Designing a minibinder against a CheX-like protein

A phenylalanine sits on a loop of our target, with a tyrosine and a tryptophan nearby and acidic side chains around them. The target is a chemotaxis phosphatase CheX-like domain-containing protein from Balneolaceae, and the binder is a helical miniprotein of 88 residues.

Target sequence: MSTTYSDKIHQIAVNTFEITCYMFPLEEWELEDGDSLDKPDGTSRSVVHFDGAAKGGMVIDASGHLIEAIAANMLGVDAASKEEKEGALCEIANIICGNTVPLFAKDNNICYIRPPRMASKDEDLESTFKNMRHEKLQVLLDEGVADISIYYDPEEAS

Starting binder: MKEKVKKAVKKVKDFLEKNKKRFEKEGKEELYEKGMKKVEVAEQGNLPLPVARFLLKLVDMIEKQMDFGEELDKLYNEVDKLYQELKQ

Predicted starting complex, target first:
Amino acid sequence: MSTTYSDKIHQIAVNTFEITCYMFPLEEWELEDGDSLDKPDGTSRSVVHFDGAAKGGMVIDASGHLIEAIAANMLGVDAASKEEKEGALCEIANIICGNTVPLFAKDNNICYIRPPRMASKDEDLESTFKNMRHEKLQVLLDEGVADISIYYDPEEAS
Amino acid sequence: MKEKVKKAVKKVKDFLEKNKKRFEKEGKEELYEKGMKKVEVAEQGNLPLPVARFLLKLVDMIEKQMDFGEELDKLYNEVDKLYQELKQ
């Protein structure tokens, strides 16, 4: 069942945003009329690759307003530069992925995550993560929306 | 300012604990547990402004789902005043 990991990853992500950024998670019914699950202020994308017990990656797409809030809360800045916002998104991706990959560990074989990177919106994720399982989830926060995708080798899911 | 925020967190915690039985009687035990977990997050916070905003959202979440009358209104206003003071 593809939803097994997505529910756990959703909990990990929500906890990370709460604890690290003091962000308040929303339920879907808490969205106001006219609110969208899309990202109207554009998005930025961070990728964290992992290997070891499982091979794959985590991709986080976040709205510009959310990234600004992440930077403000994590780095203590009032007006973050593009580099500071990207660094904050990468750090959140690093933390969420780092807490996620233990779900794939088996027989004390662990995963190793690589340093996070920014990805262009033109990157072909289907090619990058060819033949891997893909689960997608959405984190709704008062500050904005994050889409999280996890890609992993199907044999590691068993 | 950290002291003021910590006192506000304690007041919200005390409010929740004081009213635990009412949450249970109204079938809102899940809301109580969610609120207490968020208080724990707030207790660990080091940055007064984000913690105050988070605390205000917590009180608002409870107010939208249960009616505690003036007691909760006063708590909301106290936390909001602290948040506005921190924003300056």
């Amino acid at each position: 069942m593809s939803t097994t990991y997505s529910d756990k990853i959703h909990q990990i992500a929500v906890n990370t945003f709460e604890i690290t950024c003091y962000m308040f998670p929303l339920e879907e019914w808490e969205l106001e009329d006219g609110d969208s699950l899309d990202k109207p202020d554009g998005t930025s994308r961070s990728v964290v690759h992992f290997d070891g017990a499982a091979k794959g990656g985590m991709v986080i797409d976040a709205s510009g307003h959310l990234i600004e809030a992440i930077a403000a809360n994590m780095l203590g800045v009032d007006a973050a530069s593009k580099e500071e916002k990207e660094g904050a998104l990468c750090e959140i991706a690093n933390i969420i992925c780092g807490n996620t990959v233990p779900l794939f560990a088996k027989d004390n074989n662990i995963c190793y995550i690589r340093p996070p990177r920014m990805a262009s919106k033109d990157e072909d994720l289907e090619s990058t993560f060819k033949n891997m399982r893909h689960e997608k989830l959405q984190v709704l926060l008062d500050e904005g929306v994050a889409d999280i995708s996890i890609y992993y080798d199907p044999e590691e899911a068993s | 300012m950290k002291e003021k925020v910590k006192k506000a967190v304690k007041k919200v915690k005390d409010f929740l604990e004081k009213n635990k039985k009412r949450f249970e009687k109204e079938g809102k035990e899940e809301l109580y547990e969610k609120g207490m977990k968020k208080v724990e997050v707030a207790e660990q916070g080091n940055l007064p402004l984000p913690v105050a905003r988070f605390l205000l959202k917590l009180v608002d979440m409870i107010e939208k789902q249960m009616d505690f009358g003036e007691e909760l209104d006063k708590l909301y206003n106290e936390v909001d005043k602290l948040y506005q003071e921190l924003k300056q």

Every structure and outcome here is a prediction from a structural model, plausible but not measured. Residues belong to the binder unless marked as the target's.

1. In helix 2, K38 forms a salt bridge with target E18 and rests against target F24. Does K38M weaken predicted binding? No, it strengthens it greatly, and we carry it forward. M38 keeps target F24 and gives up the salt bridge, while the binder shifts so that E30 and L31 reach target W29. An uncharged, greasy side chain probably suits the phenylalanine ring better than lysine does.

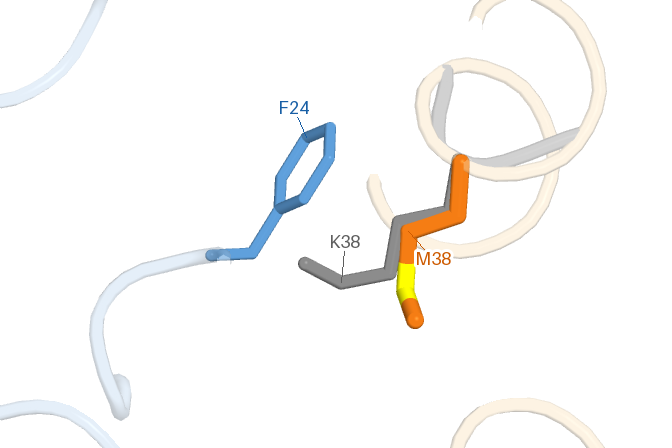
K38M beside target F24, with the old binder laid onto the new pose, the old side chain gray, the new one orange and the target blue. Throughout, dashed lines are the polar contacts of just the one model drawn; only those that persist from model to model count as bonds in the text.

2. L47, in a loop, touches target G76, and V51 in helix 3 grazes target Y22. True or false: with L47V and V51H, the variant binds about as well as the best design so far? False; predicted binding is far worse. Both new residues lie against target Y22, and Q65 loses its hydrogen bond to the backbone of target W29. Crowding around the tyrosine may be responsible, though we cannot separate the two mutations.

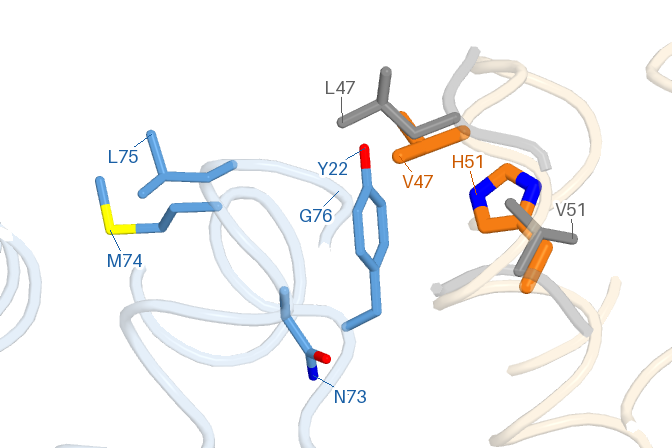
L47V and V51H with target Y22 and N73 through G76.

3. L31 in helix 2 leans on target W29, and Y83 in helix 4 just brushes target D78. Should we prioritize L31M with Y83R? Yes, predicted binding rises, and we keep both. M31 stays on the tryptophan, R83 makes no lasting contact, R53 gains a hydrogen bond to the backbone of target A72, and K87 pairs with target D78. Methionine may fit the ring better, or added positive charge may suit this acidic target.

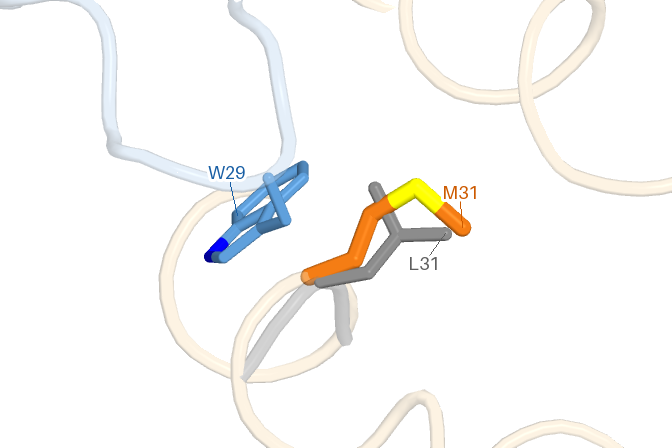
L31M beside target W29.

4. Back in the loop, L47 touches target G76. What affinity change do we expect from L47Y? A decrease. Y47 reaches target L75 as well as G76, while R53 trades its bond to target A72 for a salt bridge with target D78. The bulky ring may nudge its neighbors out of place despite touching more of the target.

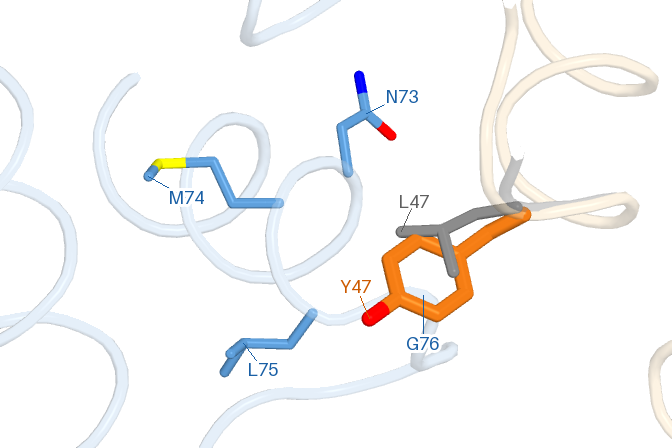
L47Y with target N73, M74, L75 and G76.

5. M31 lies against target W29, and K87 in helix 4 forms a salt bridge with target D78. Do M31Y and K87N make a weaker binder? Yes, a much weaker one in the model. Y31 still meets target W29, but E30 loses its hydrogen bond there, and N87 hardly reaches target D78. Either the lost charge pair or the stiff new ring could explain the drop.

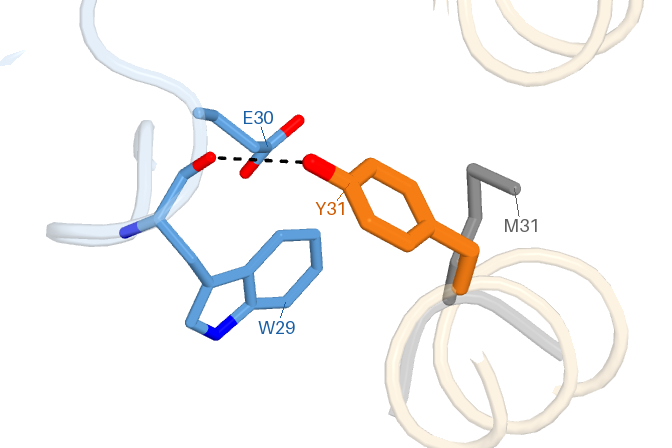
M31Y with target W29 and E30.

6. P50, early in helix 3, nestles among target Y22, N73 and G76. Is it true that P50L leaves binding about equal? No, the variant is predicted to bind far worse. L50 keeps target Y22 and N73, but both it and L47 are now out of touch with target G76. Proline's compact, rigid ring probably lets this corner of the binder sit close.

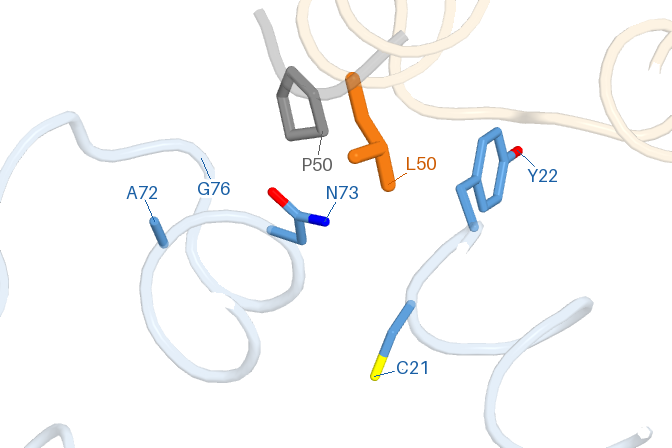
P50L with target Y22, A72, N73 and G76.

7. M31 touches target W29, and L47 touches target G76. Does M31E with L47K deserve priority? No, computed binding falls steeply. E31 remains on the tryptophan, and K47 stretches along target M74, L75 and G76. Both mutations put a charge into a hydrophobic contact without gaining a salt bridge, which is likely costly.

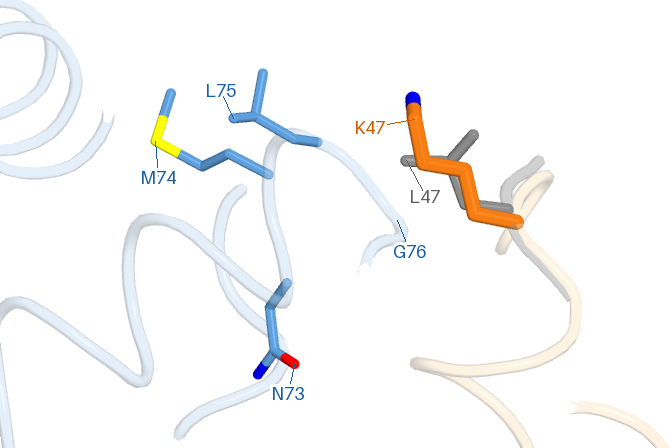
L47K with target N73 through G76.

8. M31 shares target W29 with K34 of helix 2, which also touches target F24, hydrogen-bonds to the backbone of target P25 and pairs with target E30. What should we expect of affinity with M31R and K34H? A large decrease. R31 stays on target W29, but H34 retains only target F24. Histidine probably lacks the reach and charge for lysine's polar contacts, though the arginine may share the blame.

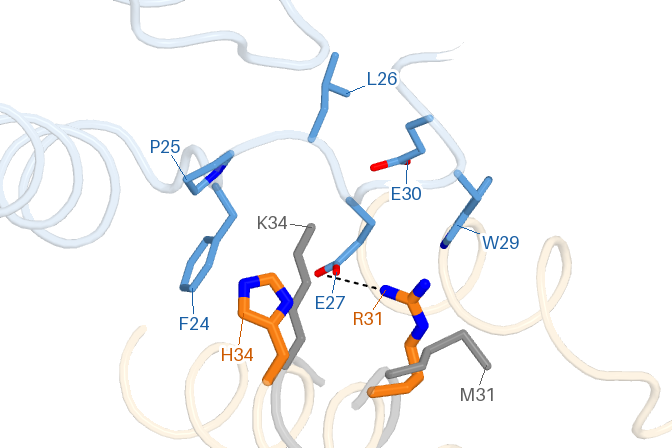
K34H and M31R with target F24, P25, W29 and E30.

9. In helix 3, L49 covers target V77 and D78, next to P50 on target Y22, N73 and G76. Do L49V and P50N weaken the binder? Yes, predicted binding is far weaker. V49 has no stable contact, and N50 replaces proline's packing with a hydrogen bond to the backbone of target N73. That bond seems a poor exchange for the close fit of both old residues.

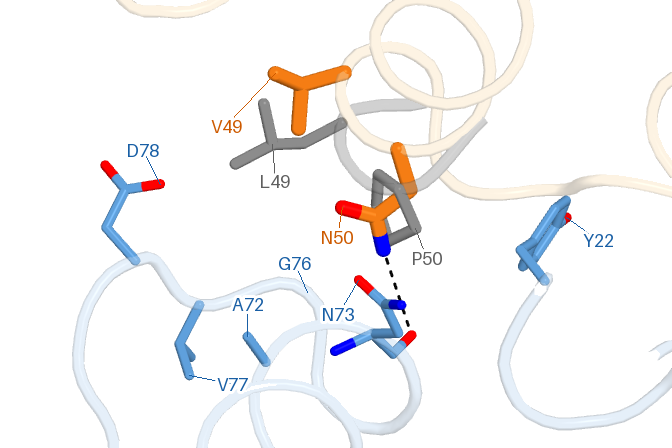
P50N and L49V with target Y22, N73, G76, V77 and D78.

10. Now take L49F alone, at that same contact with target V77 and D78. True or false: it binds about as well as the best design so far? False; the model has it binding worse. F49 keeps both partners, but L47 leaves target G76 and R53 loses its bonds to the backbone of target A72 and V77. The larger ring may hold the surfaces slightly apart.

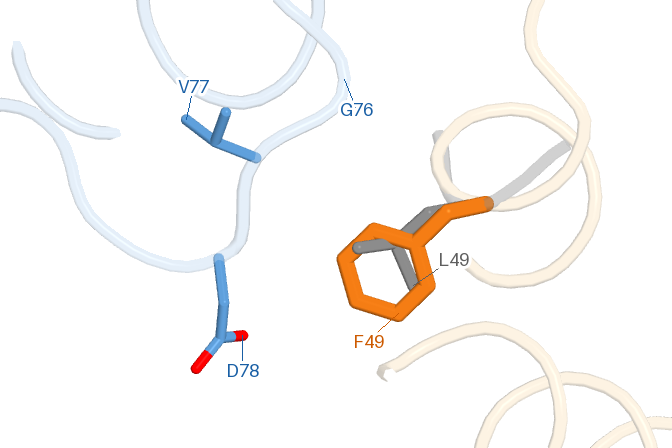
L49F with target G76, V77 and D78.

11. Along helix 3, R53 hydrogen-bonds to target N73 and the backbone of target A72 and V77, while M61 lies on target W29 and E30. Should R53M with M61I be high on our list to make? No, predicted binding drops sharply. M53 finds no steady partner, and I61 keeps only the tryptophan. Methionine cannot donate arginine's hydrogen bonds, a likely cost, although the shorter isoleucine may matter too.

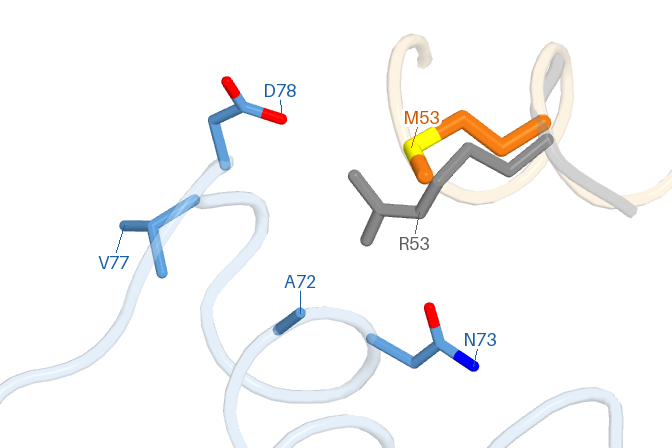
R53M with target A72, N73, V77 and D78.

12. Return to P50, among target Y22, N73 and G76. What is the expected affinity change for P50F? A large decrease. F50 keeps those partners and adds target A72, yet L47 comes off target G76 and L49 off target D78. Leucine, asparagine and phenylalanine at this position have each come with a lost L47 contact, suggesting that proline shapes this whole corner.

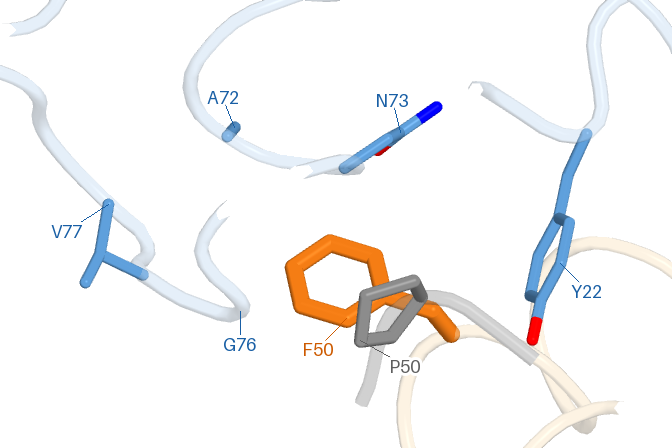
P50F with target Y22, A72, N73, G76 and V77.

13. L47 rests on target G76. Does L47F make a weaker binder? Yes, the prediction is weaker. F47 adds target L75, as tyrosine did, while R53 loses its bonds to the target backbone and K87 its salt bridge with target D78. Leucine's moderate size and nonpolar surface seem to fit here better than either ring.

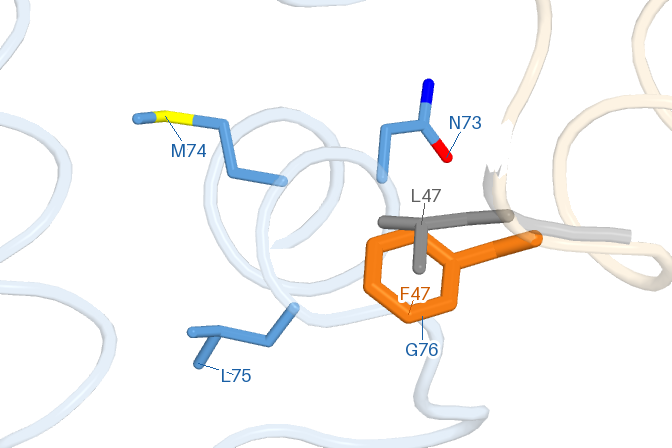
L47F with target N73, M74, L75 and G76.

14. M38 sits against target F24. Suppose we claim that M38K leaves binding about equal: true or false? False; predicted binding is far worse. The model cannot place this variant reliably, so its contacts are uncertain. The result mirrors round 1 and supports the idea that the phenylalanine prefers a nonpolar neighbor here.

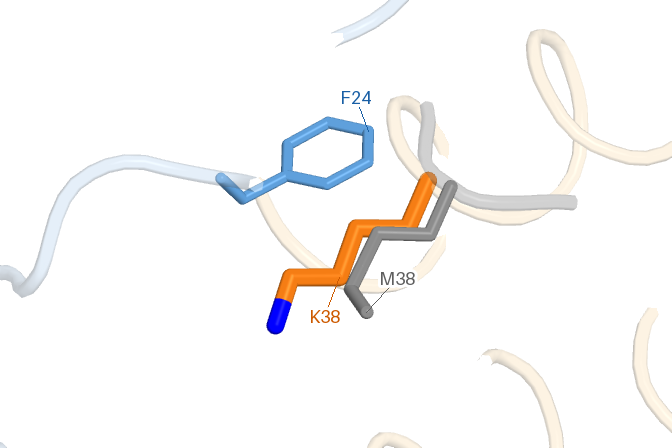
M38K beside target F24.

15. K34 engages target F24, P25, W29 and E30, while K37, also in helix 2, touches target F24 and pairs with target E18. Should we prioritize K34V with K37F? No, modelled binding falls a long way. No dependable pose emerges, so we cannot read new contacts. Neither replacement can form a salt bridge, and extra hydrophobic surface presumably fails to compensate.

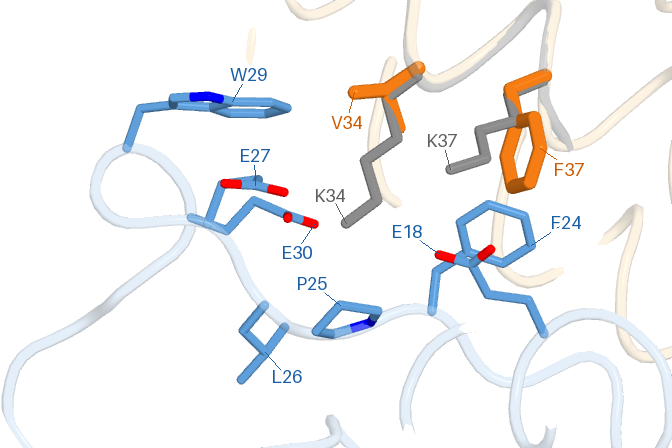
K34V and K37F, laid onto the earlier design's pose, with target E18, F24, P25, W29 and E30.

16. K57 in helix 3 forms salt bridges with target D142 and E143, as K87 does with target D78. What affinity change is expected from K57L with K87R? A decrease. R87 preserves its salt bridge, whereas L57 only skims the acidic pair. The missing charge at 57 is the likelier cause, though it is not tested alone.

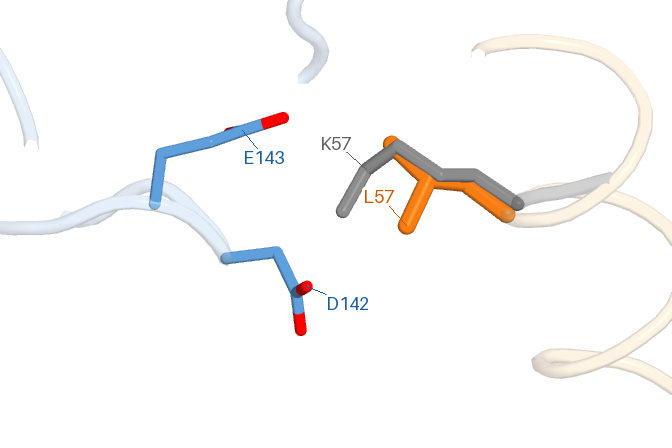
K57L with target D142 and E143.

17. F54 in helix 3 lies against target Y22 and F24. Does F54L weaken binding? No, it is predicted to strengthen it, and we carry it forward. L54 keeps both rings, and the backbone of N46 gains a hydrogen bond to target Y22. The smaller leucine may settle more easily against the aromatic pair. R53 loses its bond to target A72 here too, so that loss alone is a weak explanation for earlier declines.

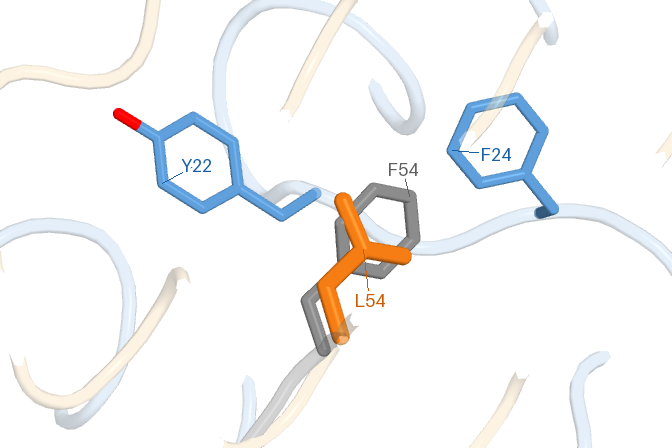
F54L with target Y22 and F24.

18. In helix 2, the binder's E30 touches and hydrogen-bonds to target W29, and V41 meets target Y22 and F24. True or false: E30K with V41L binds about as well as the best design so far? True, the predictions are about equal, and neither mutation is kept. K30 touches the tryptophan without a hydrogen bond, L41 keeps both rings, and N46 loses its bond to target Y22. The packing may matter more than those bonds, or the two mutations may offset each other.

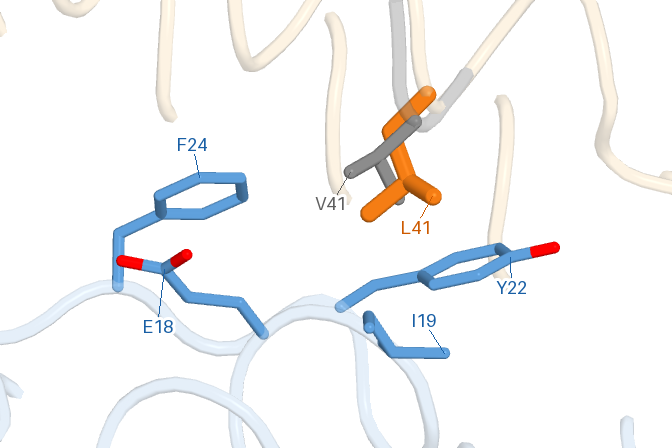
V41L with target E18, I19, Y22 and F24.

The best design overall comes from round 17. It carries L31M, K38M, F54L and Y83R, and it is predicted to bind far better than the start, with a confidently modelled interface.

Final binder: MKEKVKKAVKKVKDFLEKNKKRFEKEGKEEMYEKGMKMVEVAEQGNLPLPVARLLLKLVDMIEKQMDFGEELDKLYNEVDKLRQELKQ

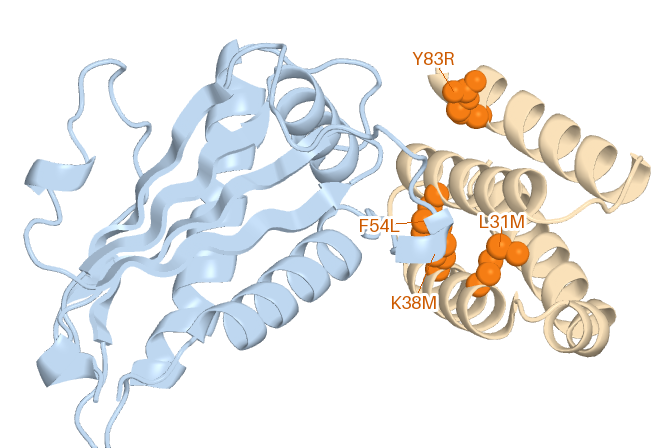
The whole final complex, with the target pale blue, the binder pale orange and the side chains that differ from the start as orange spheres.

So what does this target want? The predictions favor medium-sized nonpolar side chains against its aromatic residues: M38 on target F24, and L54 with valine or leucine at 41 on target Y22 and F24. M31 and M61 cover target W29, though they were changed only in pairs. Beside the target's G76 loop, the model prefers a compact P50 with leucines at 47 and 49.

Around that center, the predictions favor long, positively charged side chains: K34 for target P25 and E30, R53 for target N73, V77 and D78, K57 for target D142 and E143, and K87 for target D78. This evidence also comes from paired mutations. The predictions argue against lysine at 38, aromatic rings at 47, 49 or 54, and replacing P50, and less directly against charges at 31 or 47 and against removing the surrounding salt bridges.